# Designing a nanobody against a DUF1292 domain

A protein surface that mixes exposed backbone, nonpolar side chains and charges of both signs poses an awkward chemical problem. A binder must cover the greasy parts while compensating every polar group that it strips of water. The site studied here, on a DUF1292 domain-containing protein from the Terrabacteria group, was such a surface, built from strands, loops and a helix.

Target sequence: MSRISIKNMDGTMEEVDLVNAFKINELNKRFVILSKGESAGEGMSKIYVSEFIENEPGVYSLVGIKDDQIWQRVKEAMKQIVES

Starting nanobody: QVQLVESGGGSVQAGGSLRLSCAASGYTSSIEYMAWFRQAPGKGDERVAVISRSGGSTNYADSVKGRFTISQDNAKNTVYLQMNSLKPEDTALYYCASLRFGDRNILEFNWGQGTQVTVSS

Predicted structure:
Amino acid sequence: MSRISIKNMDGTMEEVDLVNAFKINELNKRFVILSKGESAGEGMSKIYVSEFIENEPGVYSLVGIKDDQIWQRVKEAMKQIVES
Amino acid sequence: QVQLVESGGGSVQAGGSLRLSCAASGYTSSIEYMAWFRQAPGKGDERVAVISRSGGSTNYADSVKGRFTISQDNAKNTVYLQMNSLKPEDTALYYCASLRFGDRNILEFNWGQGTQVTVSS
Repeated sequence: MSRISIKNMDGTMEEVDLVNAFKINELNKRFVILSKGESAGEGMSKIYVSEFIENEPGVYSLVGIKDDQIWQRVKEAMKQIVES
Repeated sequence: QVQLVESGGGSVQAGGSLRLSCAASGYTSSIEYMAWFRQAPGKGDERVAVISRSGGSTNYADSVKGRFTISQDNAKNTVYLQMNSLKPEDTALYYCASLRFGDRNILEFNWGQGTQVTVSS
């Protein structure tokens, strides 16, 4: 996994692990799947998925997915990734 | 939270078989997928098999296709991994994992402590 820097809504920078990235062509949107470095010994990890915009080289802005229909389409895409 | 407990590991000779079980408890109704992973010494984690909770979809790593079978018993919240024609290369810690879709923008991935499988030549 690669680590990337993201800018939080409060302006702070956070390093996270990039798990995967994908595009949904019909939406012309790109999405990232991120982990915040939870260890394997904890027995649980939250995995975040968000729309991805590169505003500056190496610096990414993440936009929360607020539209229910987009979220459903994103879930369908993630199911295909898991099932492959 | 989901809790996952594996059992059925052990030592076998090459060519032998083992059946692993993974019992899920806690908040299990929203689990979308169950999977088996393995971690060999000095190697990263490998997803060995995955099954959808609807039971319609399975997938396997190329290294185990035709030898391993994932199955589930929804009434018992249990998934199984039948491992046939075992090879020394299958030696690993095997753990099960669950994936659920949580709140919007969030997935929850849970895993157990694992059960050791050792295959002797």

All structures and binding effects were predicted by computer, with no experimental measurement behind them. Residues are numbered sequentially along each chain, without an antibody numbering scheme.

In the starting model, the binder's CDR3 ran along the target strand containing S45, I47 and V49 and paired with its backbone. CDR1, CDR2 and framework residue R47 met the end of the target helix around V82 and E83. In each round, a script made substitutions in the incumbent, the best binder so far, and the variant was compared with it.

## Round 1: Y33M and F109I

Y33M in CDR1 and F109I in CDR3 together lowered predicted affinity. Y33 had rested against target K79, V82 and E83 and hydrogen-bonded to E83. Methionine reached target M78, K79 and V82 but left E83, and binder R47 and N59 lost their hydrogen bonds to the backbone nearby. I109 preserved the phenylalanine's contacts with target S45 and I47. The weakened polar network at the helix end was a plausible cause, though neither substitution was isolated. The starting design remained the incumbent.

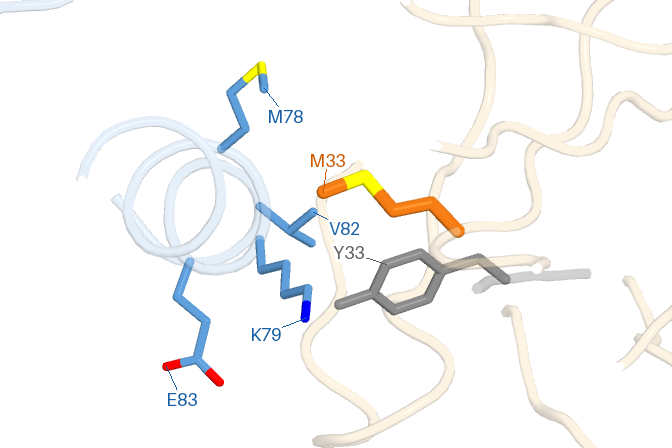
Y33M beside target M78, K79, V82 and E83, with the old side chain gray, the new one orange and the target's residues blue. Dashes in these pictures mark polar contacts in a single prediction; a bond that most other predictions lack is treated as absent in the text.

## Round 2: G102R

With G102R in CDR3, the variant outperformed the incumbent in silico. Glycine had made no persistent contact, and arginine merely brought its positive charge near target K46, which should be repulsive. That contact did not explain the gain. Replacing a flexible glycine may have reshaped the loop, since binder F101 now touched target M78 and binder E108 touched target M44, although some other contacts lapsed. G102R was carried forward.

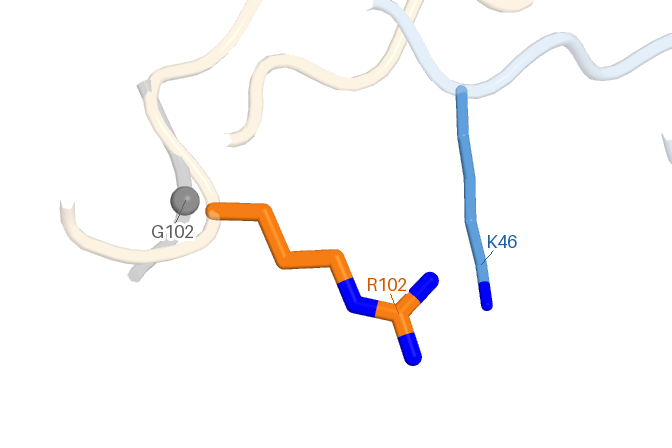
G102R shown with target K46.

## Round 3: R104N and N105Q

Predicted affinity fell sharply with the CDR3 substitutions R104N and N105Q. R104 had formed a salt bridge with target D68, lain against W71 and hydrogen-bonded to the K66 backbone. N105 had bonded to the backbones of target V49 and I65. The variant could not be placed reliably, so its contacts were unknown. A short, neutral asparagine cannot form arginine's salt bridge, but the longer glutamine next door may also have contributed. Both substitutions were discarded.

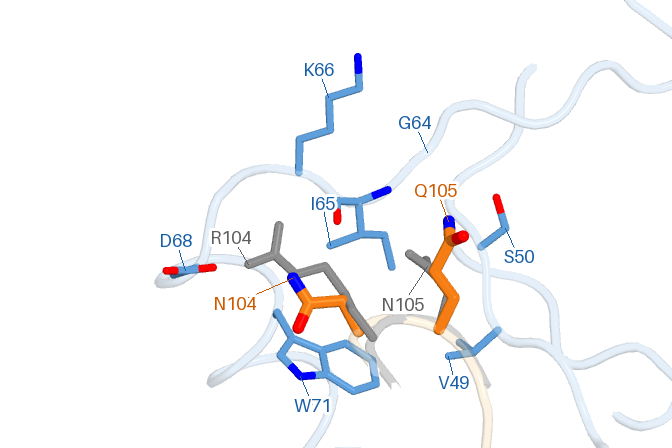
R104N and N105Q with target V49, I65, K66, D68 and W71 among the surrounding residues.

## Round 4: F109I

On its own, F109I in CDR3 underperformed in silico. The backbone hydrogen bond to target S45 survived, and isoleucine even added contact with target I47. Elsewhere, however, binder N105 lost its hold on target I65, and binder N110 left target M44. A side chain branched close to the backbone may have shifted the loop along the strand, at a cost that the new contacts did not repay. Phenylalanine stayed.

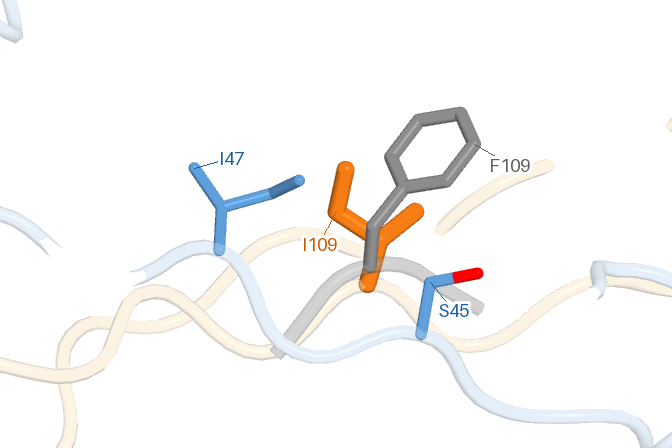
F109I next to target S45 and I47.

## Round 5: Y33F and S52N

Predicted affinity rose when Y33F in CDR1 was combined with S52N in CDR2. Phenylalanine kept the ring against target K79, V82 and E83 but gave up the hydroxyl's hydrogen bond to E83. Meanwhile N52 formed a hydrogen bond to that glutamate, which the shorter serine had only grazed. The pair appeared to divide the labor, with a nonpolar ring covering the helix and an amide serving the carboxylate. Neither could be credited alone, and both entered the incumbent.

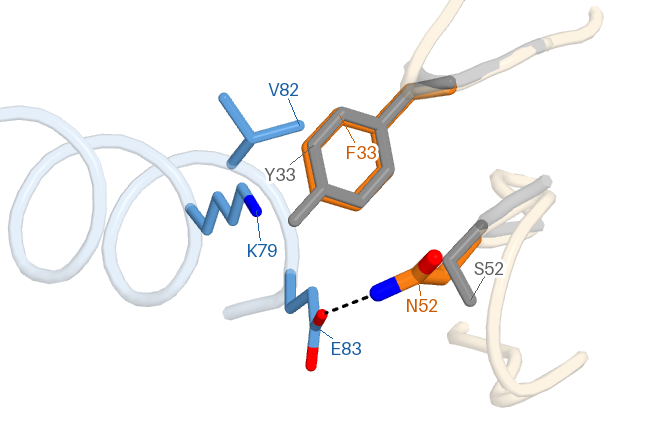
Y33F and S52N facing target K79, V82 and E83.

## Round 6: F33D and F109R

F33D in CDR1 with F109R in CDR3 underperformed by a wide margin in silico. Aspartate gained a salt bridge with target K79, but it abandoned the ring's contact with V82 and put negative charge near E83. Binder N52 also lost its hydrogen bond to target E83. R109 retained the backbone bond to target S45 and added nothing. The new salt bridge probably could not offset the repulsion and lost nonpolar contact, though the arginine's share was unknown. The incumbent stood.

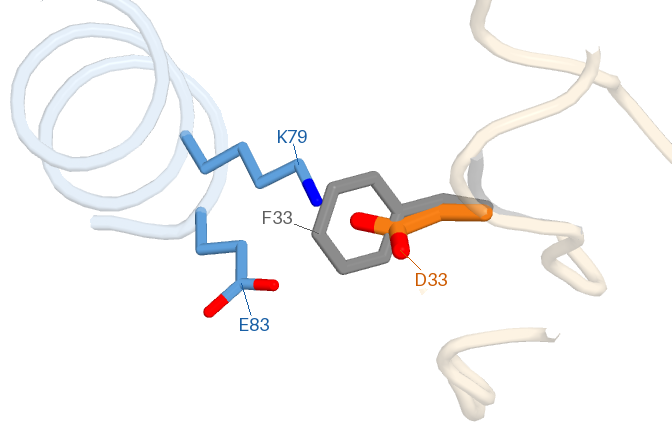
F33D with target K79 and E83, the old binder superimposed on the new pose.

## Round 7: R102K

R102K in CDR3 left predicted affinity essentially unchanged. Lysine, like arginine, placed a positive charge near target K46, and no other contact changed. The position therefore seemed to have no particular need for arginine's guanidinium group. Arginine was retained.

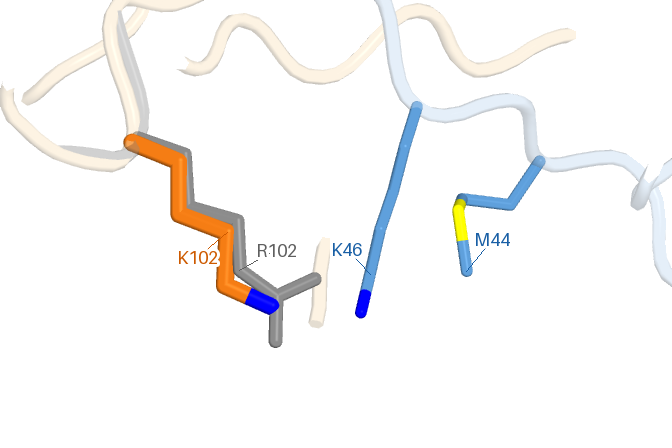
R102K near target M44 and K46.

## Round 8: R102G

The CDR3 reversion R102G made predicted affinity fall. Glycine removed the like-charge pairing with target K46 and offered no lasting contact in its place, while neighboring binder F101 lost touch with target W71. Together with rounds 2 and 7, this suggested that a side chain here helped indirectly, perhaps by steadying the loop. R102 stayed.

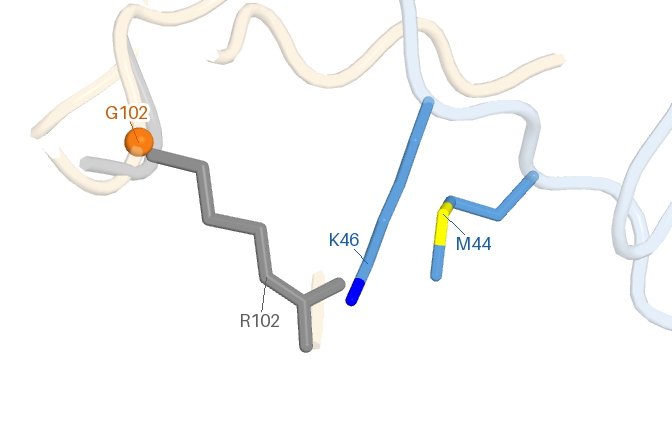
R102G alongside target M44 and K46.

## Round 9: R104Q

The variant carrying R104Q in CDR3 underperformed the incumbent in silico. Glutamine still hydrogen-bonded to the backbones of target I65 and K66 and still lay against W71. Being shorter and neutral, it lost the salt bridge to target D68 and the close fit against K66 and D68. Because so much else survived, the comparison pointed to arginine's charge and reach as the missing ingredients. The substitution was dropped.

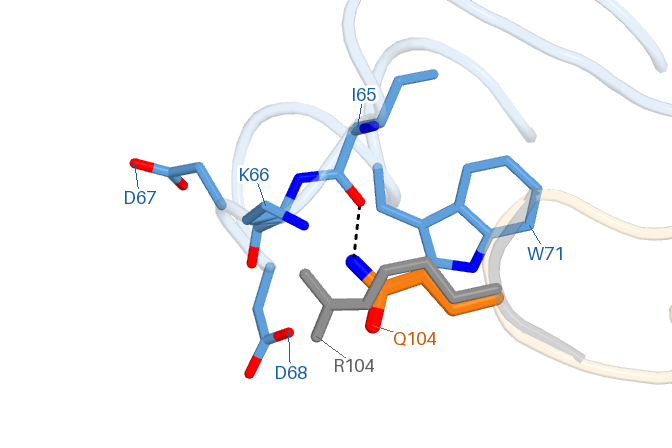
R104Q among target I65, K66, D67, D68 and W71.

## Round 10: N105G

N105G in CDR3 raised predicted affinity. Asparagine had touched target I65 and made an additional hydrogen bond to the V49 backbone. Glycine kept only the main-chain pairing with target V49, while binder R104 shifted its packing from target K66 to D67. The contacts alone did not account for the gain. Glycine tolerates backbone angles that strain other residues, so it may have let the loop settle more comfortably against the strand. N105G joined the incumbent.

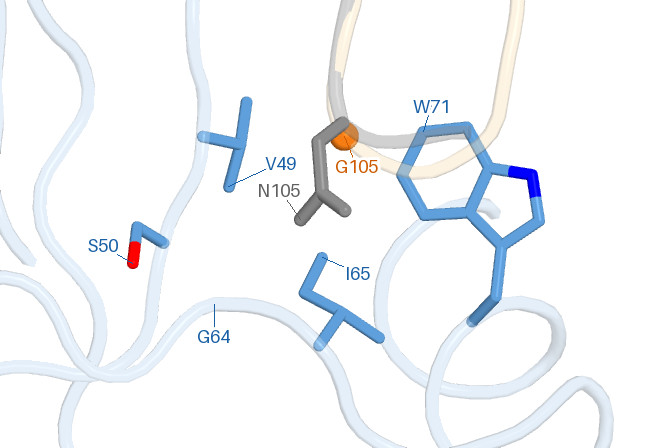
N105G with target V49, S50, G64, I65 and W71.

## Round 11: N59P and I106F

Predicted affinity fell with N59P in CDR2 and I106F in CDR3. N59 had hydrogen-bonded to the backbone of target E83, whereas proline, which has no donor, could only rest against that residue. F106 lay on target Y48 much as isoleucine had, and binder F101 lost contact with target W71. The missing hydrogen bond or the bulkier ring could have been responsible. Neither substitution was kept.

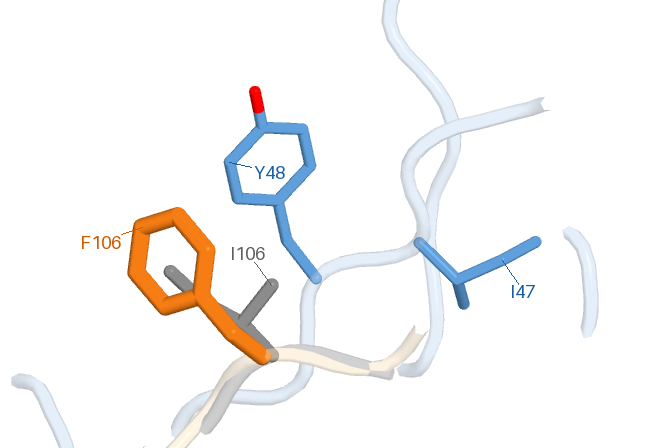
I106F beside target I47 and Y48.

## Round 12: F101Y and R104E

F101Y and R104E, both in CDR3, caused a steep fall in predicted affinity. F101 had nestled among target W71, K75, M78 and K79, and R104 had paired with target D68. No trustworthy complex emerged for the variant. In the incumbent's arrangement, glutamate would face a like charge at D68, and tyrosine would bring a hydroxyl to a largely nonpolar contact. Either could have hurt, and the incumbent was unchanged.

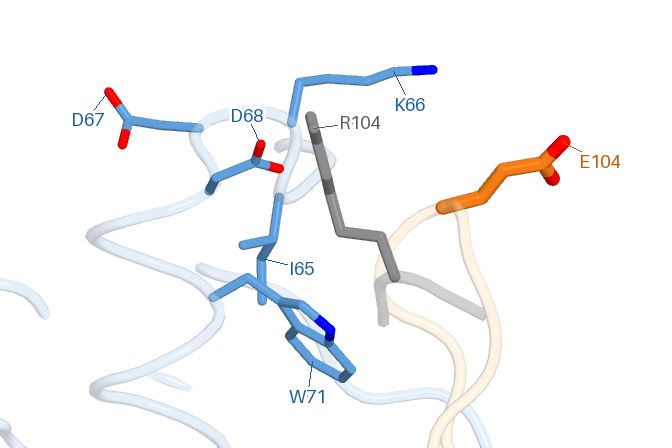
R104E with target I65, K66, D67, D68 and W71.

## Round 13: R104G

R104G in CDR3 badly underperformed in silico. Glycine maintained none of arginine's contacts, losing the salt bridge to target D68, the hydrogen bonds to the I65 and K66 backbones, and the packing against W71. Binder F101 also left target W71. Glutamine had preserved part of this network and cost less in round 9, which suggested that arginine contributed through hydrogen bonding and packing as well as charge. R104 was kept.

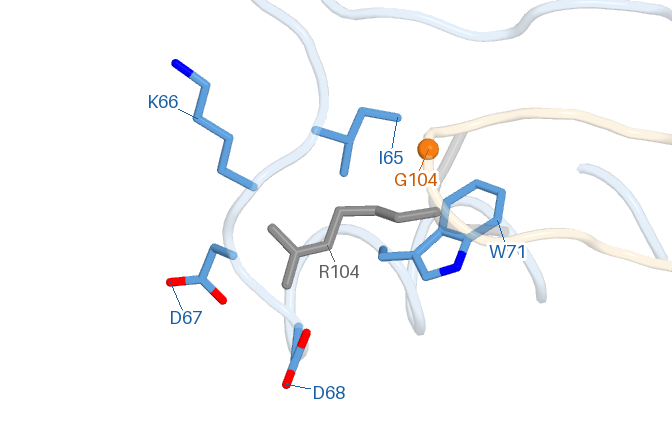
R104G amid target I65, K66, D67, D68 and W71.

## Round 14: F33K and F101R

With F33K in CDR1 and F101R in CDR3, predicted affinity dropped greatly. The rings had covered neighboring stretches of the target helix, F33 from K79 to E83 and F101 from W71 to K79. The variant's placement was too uncertain to interpret. Both substitutions replaced nonpolar surface with positive charge near target lysines, so repulsion and lost packing were likely causes. Both were rejected.

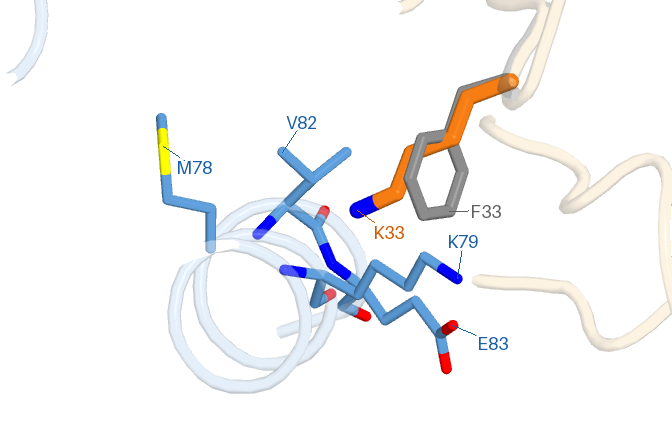
F33K with target M78, K79, V82 and E83, the variant superimposed on the earlier design's pose.

## Round 15: F101L

The single CDR3 substitution F101L sent predicted affinity sharply down. Phenylalanine had spanned target W71, K75, M78 and K79, while the leucine variant found no dependable binding arrangement. Since leucine is also nonpolar, hydrophobicity alone appeared insufficient. The patch seemed to need the size and flat shape of the phenyl ring, which stayed in the incumbent.

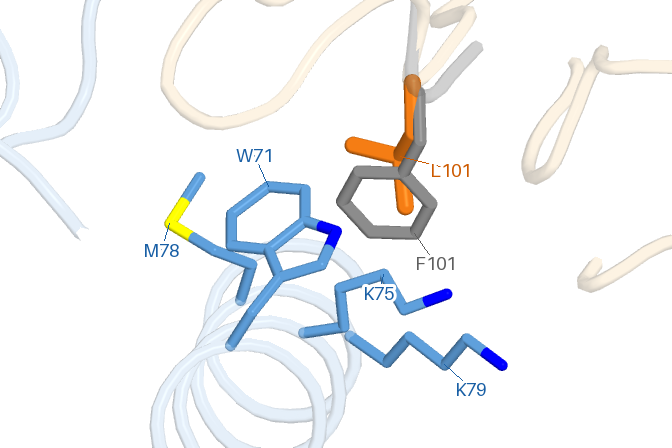
F101L by target W71, K75, M78 and K79.

## Round 16: F33E and R104G

Combining F33E in CDR1 with R104G in CDR3 gave a variant that underperformed heavily in silico. Its position on the target could not be established. Glycine removed the side chain that had engaged target D68 and W71, and glutamate replaced the ring that had covered target V82 and E83. R104G alone had already been very costly, so little could be concluded about F33E. Neither was carried forward.

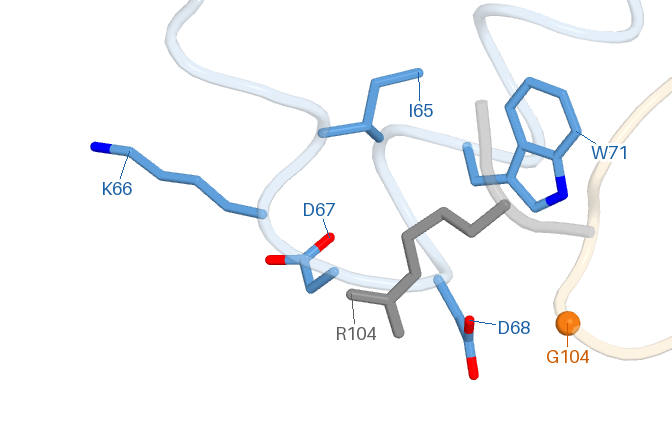
R104G with target I65, K66, D67, D68 and W71, the variant overlaid on the earlier design's pose.

## Round 17: R102N and F109D

A large fall in predicted affinity followed R102N and F109D in CDR3. R102 had sat near target K46, and F109 had paired with the backbone of target S45, but the variant yielded no credible complex. Aspartate is a poor strand former and may have disturbed that pairing. Losing the long basic side chain at 102 could have added to the damage. The incumbent kept both of its residues.

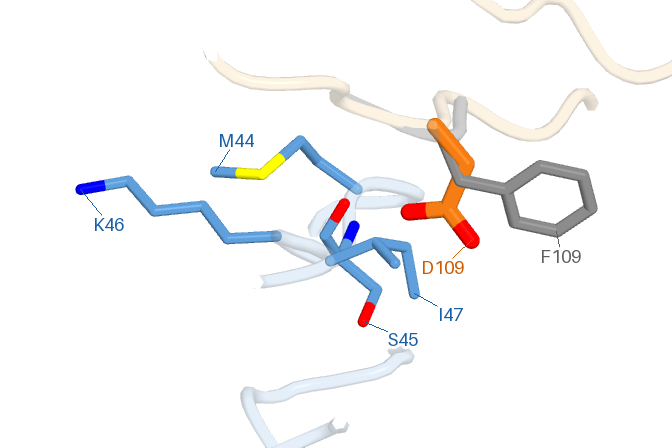
F109D with target M44, S45, K46 and I47, the variant overlaid on the earlier design's pose.

## Round 18: N52S and L107F

N52S in CDR2 with L107F in CDR3 fell far short of the incumbent in silico. Serine lost asparagine's hydrogen bond to target E83. F107 kept leucine's backbone bond to target I47 and its contact with M78, and it also reached V49 and W71. Broader contact need not mean a better fit, and the ring may have crowded the space between strand and helix. Its effect could not be separated from that of the lost hydrogen bond, and both substitutions were discarded.

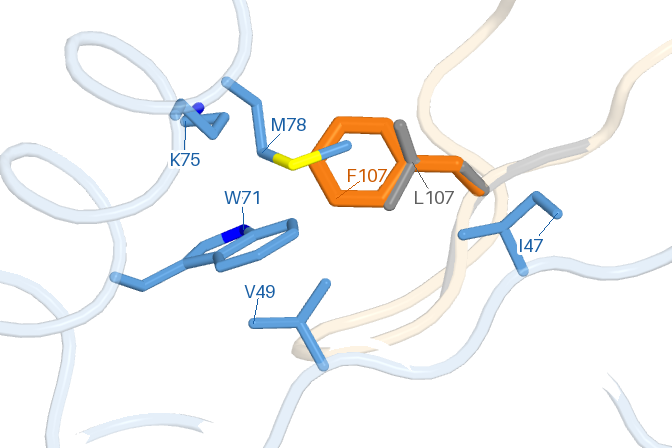
L107F among target I47, V49, W71, K75 and M78.

## Round 19: L107Q

Predicted affinity fell steeply with L107Q in CDR3. Glutamine preserved the backbone bond to target I47 and lay against I47 and M78, but its amide found no hydrogen-bond partner on the target. Binder F101 also lost target W71, and binder R104 lost target D67. Placing a polar group among nonpolar side chains probably carried a desolvation cost and unsettled the loop. Leucine stayed.

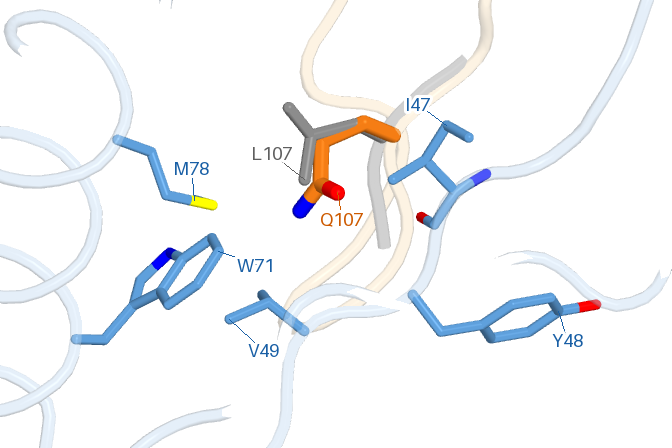
L107Q with target I47, Y48, V49, W71 and M78.

## What the target wants from a binder

The best design was the incumbent from round 10, carrying Y33F, S52N, G102R and N105G. It far outperformed the starting nanobody in silico, and its interface was modelled with confidence.

Final sequence: QVQLVESGGGSVQAGGSLRLSCAASGYTSSIEFMAWFRQAPGKGDERVAVINRSGGSTNYADSVKGRFTISQDNAKNTVYLQMNSLKPEDTALYYCASLRFRDRGILEFNWGQGTQVTVSS

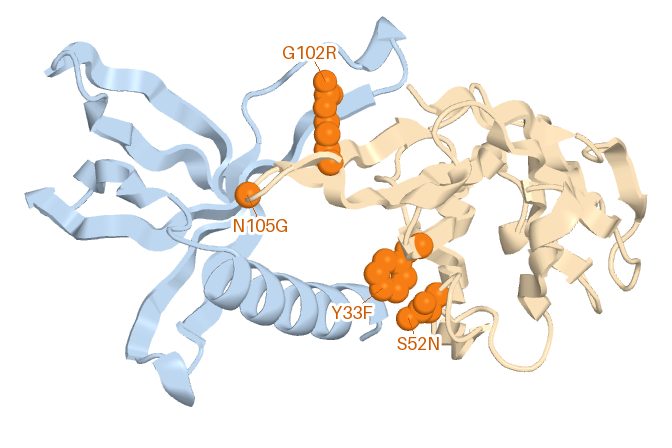
The final complex, with the target pale blue, the binder pale orange and the side chains that differ from the start as orange spheres.

The predictions favored a binder that paired with the target's exposed backbone, through G105, L107, F109 and W111 opposite target V49, I47, S45 and G43. Within that stretch, they preferred glycine at 105, nonpolar leucine at 107 and phenylalanine at 109. The clearest side-chain requirements were phenylalanine at 101, against the target helix from W71 to K79, and arginine at 104, which combined a salt bridge to target D68 with hydrogen bonds and packing. Arginine and lysine served about equally at 102, and arginine did better than glycine.

At the helix end, the favored arrangement was a ring at 33 over target V82, with binder R47, N52, S57 and N59 hydrogen-bonding to target E83 and the adjacent backbone. That preference rested on paired substitutions and was less certain.

The predictions argued against shortening or neutralizing R104, shrinking F101, making 107 polar or placing isoleucine at 109. More tentatively, they also disfavored charges in place of the rings at 33, 101 and 109.